The target was the S1 RNA-binding domain of the transcription accessory protein from Staphylococcus aureus.

Target sequence: MQSVEDAIKGAQDIIAEQISDNPKYRTKILKDMYHQGVLTTSKKKNAEDEKGIFEMYYAYSEPIKRIANHRVLAVNRGEKEKVLSVKFEFDTTSVEDFIARQEIIIIM

Starting minibinder: DEELVEEFEELQEVYEEALEELKEDEDGERLDAMSRAADFMLIFAIKSGDPHLIKTALASIAIVIIYKLQEEEEEEEED

In silico complex, binder last:
Amino acid sequence: MQSVEDAIKGAQDIIAEQISDNPKYRTKILKDMYHQGVLTTSKKKNAEDEKGIFEMYYAYSEPIKRIANHRVLAVNRGEKEKVLSVKFEFDTTSVEDFIARQEIIIIM
Amino acid sequence: DEELVEEFEELQEVYEEALEELKEDEDGERLDAMSRAADFMLIFAIKSGDPHLIKTALASIAIVIIYKLQEEEEEEEED
């Protein structure tokens, strides 16, 4: 039981390293997630934003590849201050398929 | 860009803290925080153009997905 869980955690680290170190998977995943990804933000229910600092992000959506750096920084801050709800719409299908194939070995 | 790298490093700390607290995560809030931090890390890494930051972000995202898949498997077995 414990040695199986240790082997699973080790295999998870190996899978993550394979994804991060493999140029073909890195390129494919970055294209699918970055090129097709969309950032969507909304105001959290009952959130306080007295000065309206994040007002432009209360109902905002933009392709990730087009978002200016300062806007991503602002959105990150808005979520950190619990004013904004942020959703990343990535196409994670290829990463999930890769992981599921490796996890079949681990789970089974 | 220095600002992108600084925010990446800050998010990495958030990610690691959430990961360390996962054993206490009864409502999934820590896994959600971990997932959002990894997503932001990826965006900042890509915009920085630094391949080492991109590798780190991709590894973090893969680990989040593995944990999500494992939670689904454990729920099925306990019933």

All structures and binding outcomes here were computed, and none was measured.

## Mutant 1

The binder changes were D27->N, in a loop without steady target contact, and D39->A, where the helix 2 aspartate lay against target F88 and F90. Predicted recognition of the target improved over the starting design, and this mutant became the running best. N27 stayed free, while A39 met the same phenylalanines. Removing a charge from beside those rings probably helped, though neither change was tested alone.

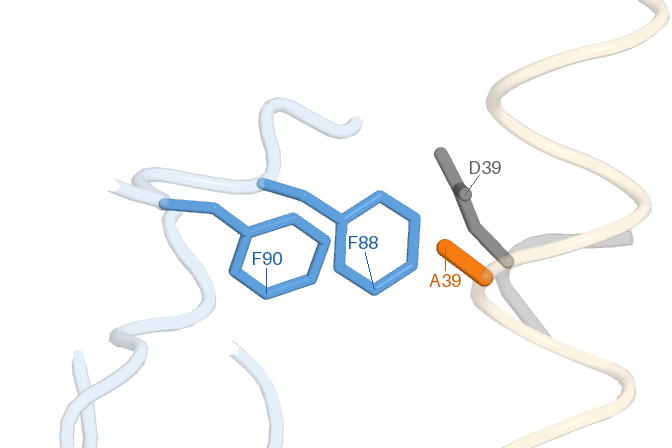
D39->A beside target F88 and F90, with the old side chain gray, the new one orange and target residues blue. Dashes in these pictures mark polar contacts in a single prediction; only those that persist from model to model count as bonds in the text.

## Mutant 2

L19->F, L58->F and L69->I replaced binder leucines that touched, respectively, target K9, the Y25/R26/I29 patch and I99. With these introduced into the running best, modelled binding weakened, and they were dropped. F19 lost its contact, F58 exchanged target Y25 for S20 and L30, and I69 moved to target E96. Losing backbone hydrogen bonds to Y25 and nonpolar contact with I99 may have contributed.

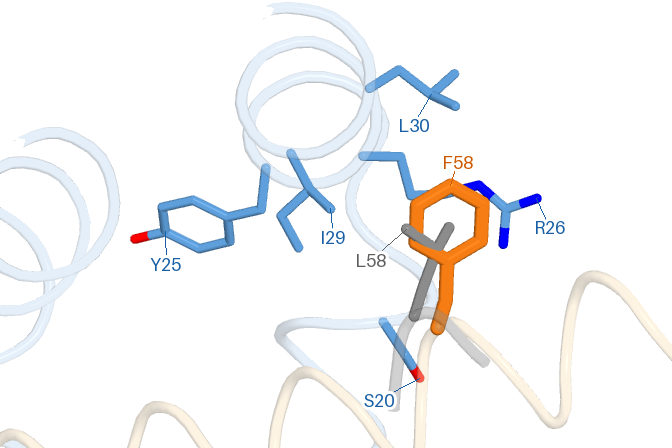
L58->F among target S20, Y25, R26, I29 and L30.

## Mutant 3

This mutant combined K47->L, K55->Y and L69->W. Binder K47 had hydrogen-bonded to target N69 and the I67 backbone, K55 had formed a salt bridge with target D21, and L69 had touched target I99. The mutant was predicted to be far less able to bind and was discarded. L47 still lay against target N69 and V72, Y55 met target R26, and W69 covered target E96, I99 and A100. The added packing apparently could not replace the lysines' polar bonds.

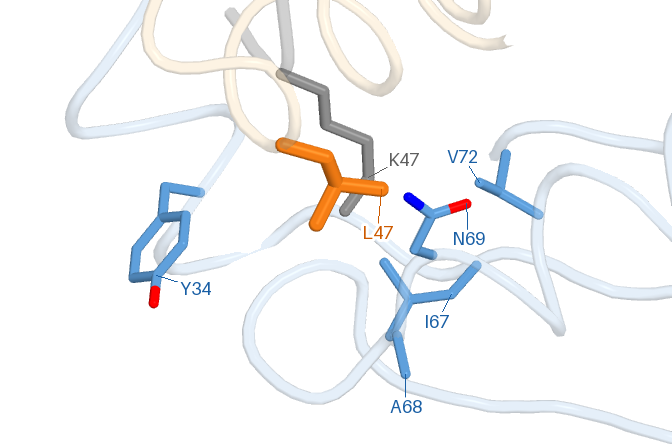
K47->L near target Y34, I67, N69 and V72.

## Mutant 4

The changes were R36->H, F40->W and I61->P. Binder R36 had paired with target E79 and touched F88, F40 had sat among target V72, V75, N76, V86 and F88, and I61 had met target I29 and M33. According to the model, the set likely had little effect on binding, so the running best stood. H36 and W40 both hydrogen-bonded to E79, W40 reached target L39, and P61 kept the isoleucine's partners. Proline may have strained helix 3 and offset a gain on helix 2.

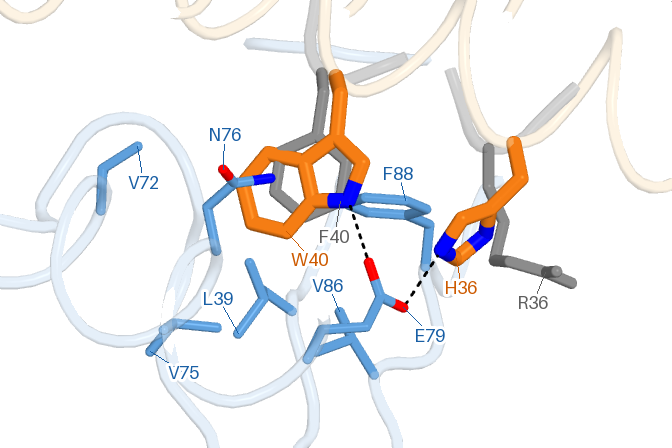
F40->W and R36->H with target L39, V75, N76, E79, V86 and F88.

## Mutant 5

R36->H and F40->W returned at the target's E79/F88 patch, now with E73->A at a binder position lacking steady contact. As modelled, they appeared to enhance binding, and this mutant became the running best. H36 and W40 again bonded to E79, while A73 stayed free. Tryptophan plausibly suited the site by offering both a broad ring and a hydrogen-bond donor. The difference from mutant 4 could have reflected keeping binder I61, adding A73, or both.

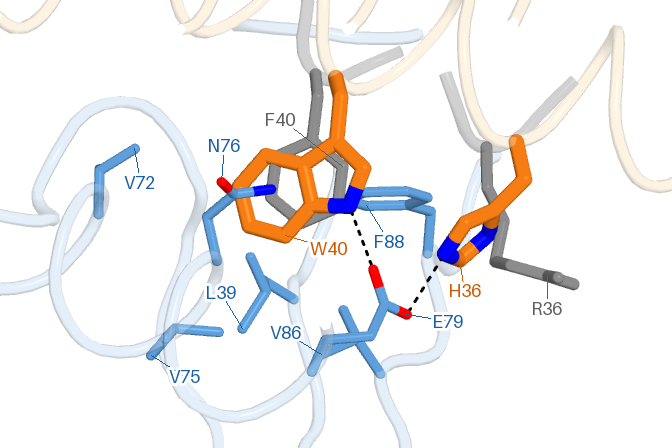
F40->W and R36->H beside target L39, E79, V86 and F88.

## Mutant 6

E3->Y, H36->N and W40->F altered binder E3, which touched target L73, and the pair bonded to target E79. The computed effect was unfavorable for binding, and none was kept. Y3 left L73, while N36 bonded to E79 and the target V86 backbone. F40 occupied the hydrophobic patch but could not hydrogen-bond to E79, one plausible cause of the decline.

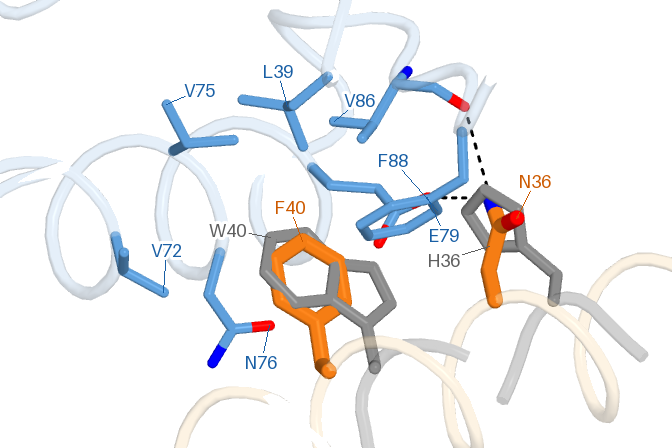
W40->F and H36->N with target V72, V75, E79, V86 and F88.

## Mutant 7

W40->S came with A62->V. Binder W40 had spanned target L39, V75, N76, E79, V86 and F88, and A62 had rested against target A16 and Y25. Predicted recognition was far poorer than in the running best, which was retained. S40 reached only F88, while V62 met target A16 and I19 and lost the backbone bond to Y25. Serine probably left the patch underfilled, and valine may have crowded its site.

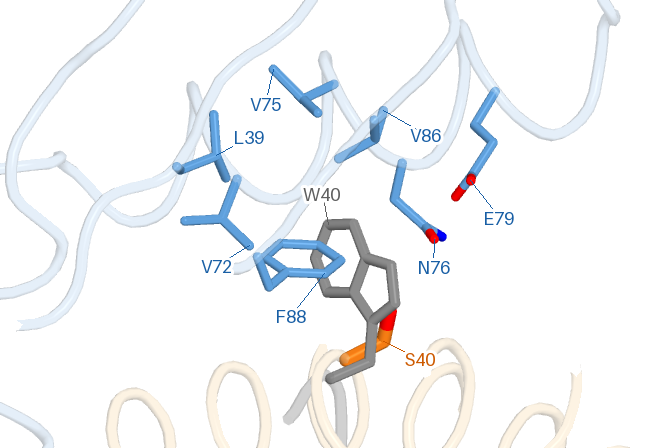
W40->S facing target L39, V75, N76, E79, V86 and F88.

## Mutant 8

The changes were E7->M, W40->N and I46->W. Binder E7 had formed a salt bridge with target K80, W40 had filled the patch around target F88, and I46 had touched target L30 and Y34. Once they were introduced, predicted binding weakened greatly, and the mutant was dropped. The binder could not be placed reliably on the target, so no new contacts were available to explain the result.

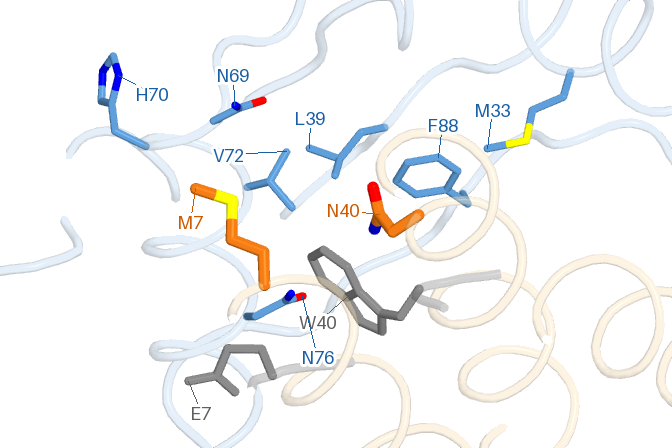
W40->N and E7->M with target M33, L39, N69, H70, V72, N76 and F88.

## Mutant 9

E3->Q and W40->M replaced the binder glutamate beside target L73 and the tryptophan bonded to target E79. The binder was expected to be less able to bind, and the running best stood. Q3 still touched L73, but M40 retained only target N76 and F88. Although hydrophobic, methionine probably lacked the breadth for this site, and it offered no donor for E79.

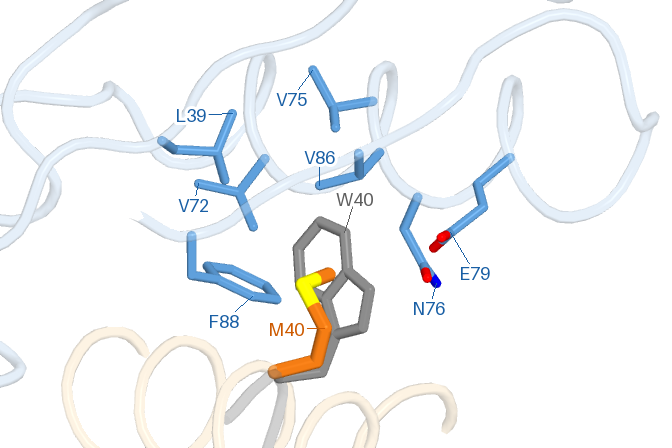
W40->M among target L39, V75, N76, E79, V86 and F88.

## Mutant 10

This mutant carried E24->K, A59->S and Q70->Y. Binder E24 had no steady partner, A59 had grazed target A16 and S20, and Q70 had hydrogen-bonded to target Q12 and E103. The model indicated that the set likely enhanced binding, making this the running best. K24 stayed free, while S59 and Y70 packed against target S20 and Q12, respectively, each hydrogen-bonding to its partner's backbone. These bonds may have secured helix 3, though no change was isolated.

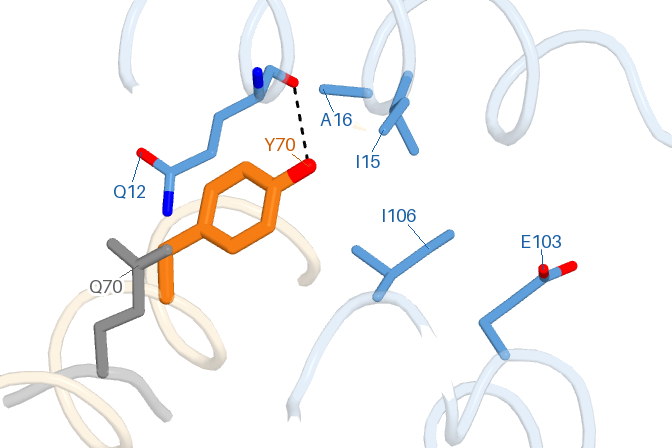
Q70->Y near target Q12, I15, A16, E103 and I106.

## Mutant 11

The changes were I61->A, L69->M and E74->K. Binder I61 had touched target I29 and M33, L69 had met target E96 and I99, and E74 had brushed target Q12. Modelled binding appeared essentially unaffected, and the changes were not carried forward. A61 kept only I29, M69 added target A100, and K74 had no steady contact. Small packing gains and losses may have cancelled.

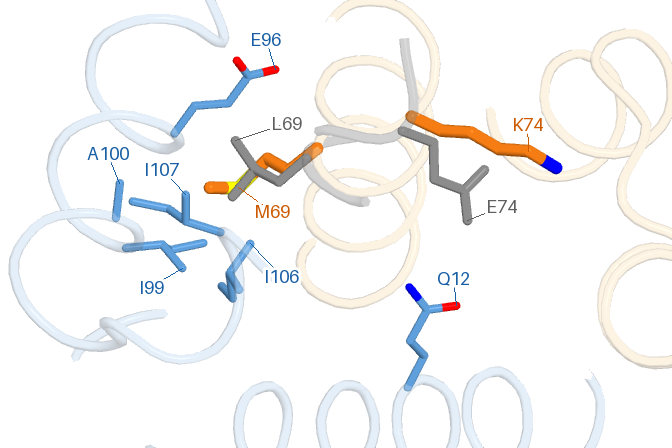
L69->M and E74->K with target Q12, E96, I99 and A100.

## Mutant 12

L4->I, I43->L and I61->G came together. Binder L4 had touched target N69 and L73, I43 had nestled against target I64, V72 and F88, and I61 had met target I29 and M33. The predicted effect on binding was strongly unfavorable, and the set was discarded. I4 and L43 kept the same partners, but G61 had none, and binder S59 lost its bond to target S20. Since alanine had seemed tolerable at 61, glycine may have loosened helix 3, though a poorer fit at 4 or 43 remained possible.

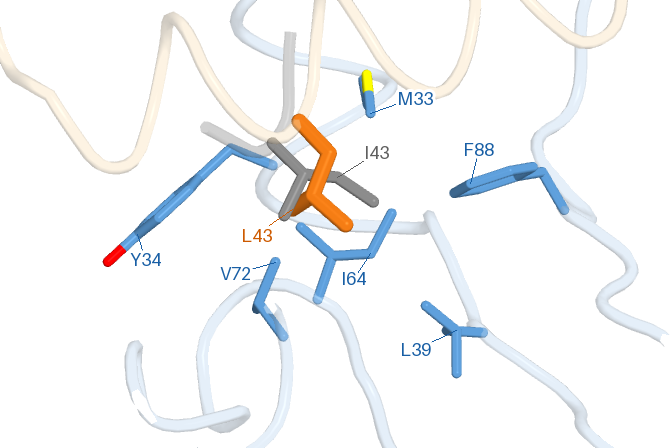
I43->L near target M33, Y34, I64, V72 and F88.

## Mutant 13

E3->D, A62->R and I66->L altered binder residues that touched target L73, S20 and the A16/I19 pair, respectively. Computed recognition was poorer than in the running best, which stayed in place. D3 kept L73, R62 moved to I19, and L66 lost steady contact. Arginine may have been too bulky for this close approach, or leucine may have fitted less well than isoleucine.

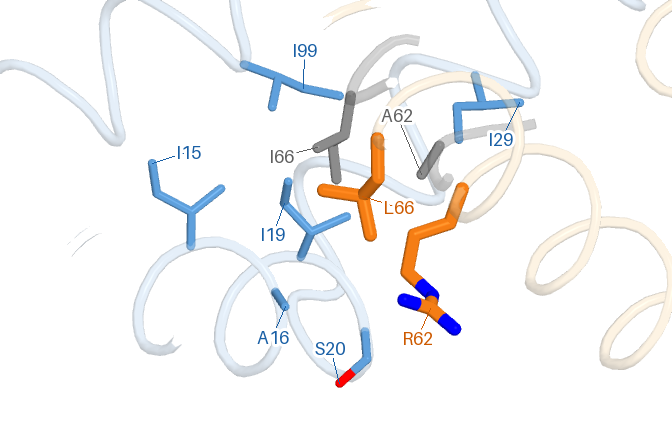
I66->L and A62->R beside target I15, A16, I19 and S20.

## Mutant 14

The changes were L11->V, K23->L and L69->F. Binder L11 had grazed target N76, K23 had lain against target D13, and L69 had touched target E96 and I99. Adding them to the running best weakened predicted binding, so they were dropped. V11 lost contact, L23 shifted to target K9, and F69 met only target A100. Leaving I99 and removing a positive charge near D13 were both plausible costs.

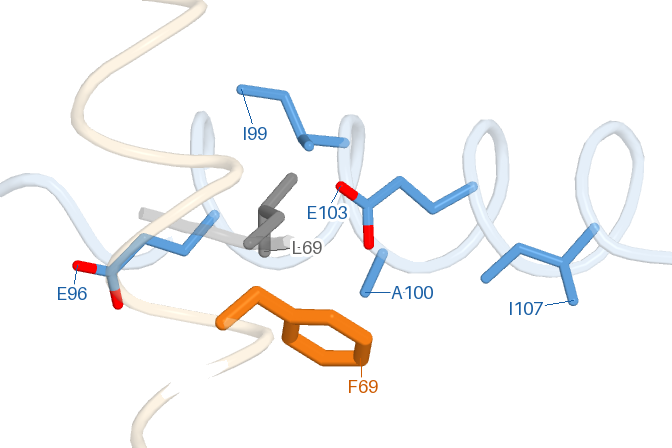
L69->F with target E96, I99, A100, E103 and I107.

## Mutant 15

L4->K, E7->S and E10->N all fell on binder helix 1, where L4 had touched target N69 and L73 and both glutamates had formed salt bridges with target K80. The mutant was predicted to be less able to bind and was not kept. The binder shifted on the target, K4 and S7 had no steady partners, and N10 only brushed L73. Losing both charge pairing and packing probably released this helix's hold.

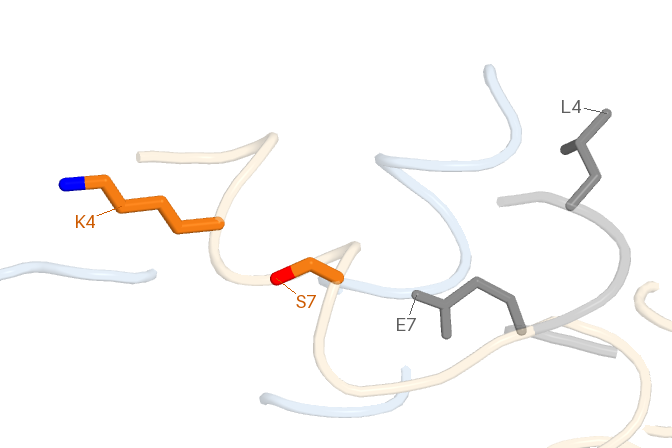
E7->S and L4->K, with the old binder laid onto the new pose and no target residue near enough to draw.

## Mutant 16

This mutant combined H36->R, F44->Q and A62->Q. Binder H36 had engaged target E79 and F88, F44 had covered target V72 and N76, and A62 had touched target S20. In the model, the changes appeared to impair binding severely, and they were discarded. No dependable arrangement of the complex emerged, so lost aromatic packing at 44 and crowding at 62 remained conjectures.

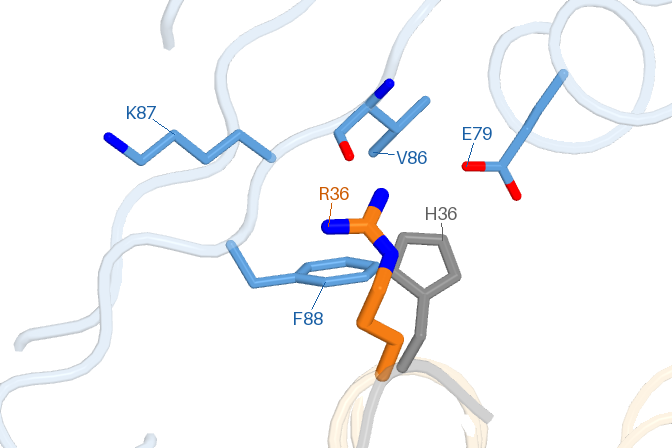
H36->R near target E79, V86, K87 and F88, with the mutant laid onto the earlier design's pose.

## The overall best and what the predictions favored

Mutant 10 was the overall best, with far better predicted binding than the start and a confidently modelled interface. It carried E24->K, D27->N, R36->H, D39->A, F40->W, A59->S, Q70->Y and E73->A.

Final sequence: DEELVEEFEELQEVYEEALEELKKDENGERLDAMSHAAAWMLIFAIKSGDPHLIKTALSSIAIVIIYKLYEEAEEEEED

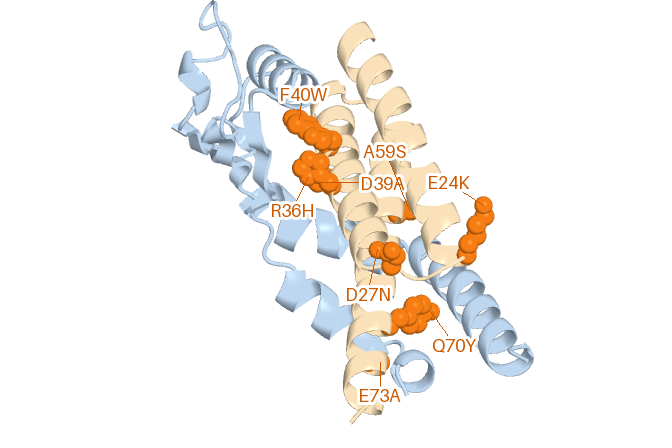
The final complex, with the target pale blue, the binder pale orange and side chains that differ from the start as orange spheres.

Because changes always came in groups, preferences at single positions were inferences. On binder helix 2, the predictions favored a largely nonpolar face: alanine at 39 against target F88 and F90, tryptophan at 40 across target V75, V86 and F88, and the original I43, F44 and I46. Polar bonds flanked it, from binder H36 and W40 to target E79 and from binder K47 to the target backbone around I67.

On helix 1, they favored leucine at 4 against target L73 and glutamates at 7 and 10 facing target K80. On helix 3, they favored aliphatic side chains at 58, 66 and 69, a small alanine at 62, and serine at 59 and tyrosine at 70 bonding to the target backbone.

The predictions disfavored sets that replaced binder W40 with anything smaller, enlarged A62, put glycine at 61 or an aromatic ring at 69, or removed the charged side chains at 7, 10 or 47.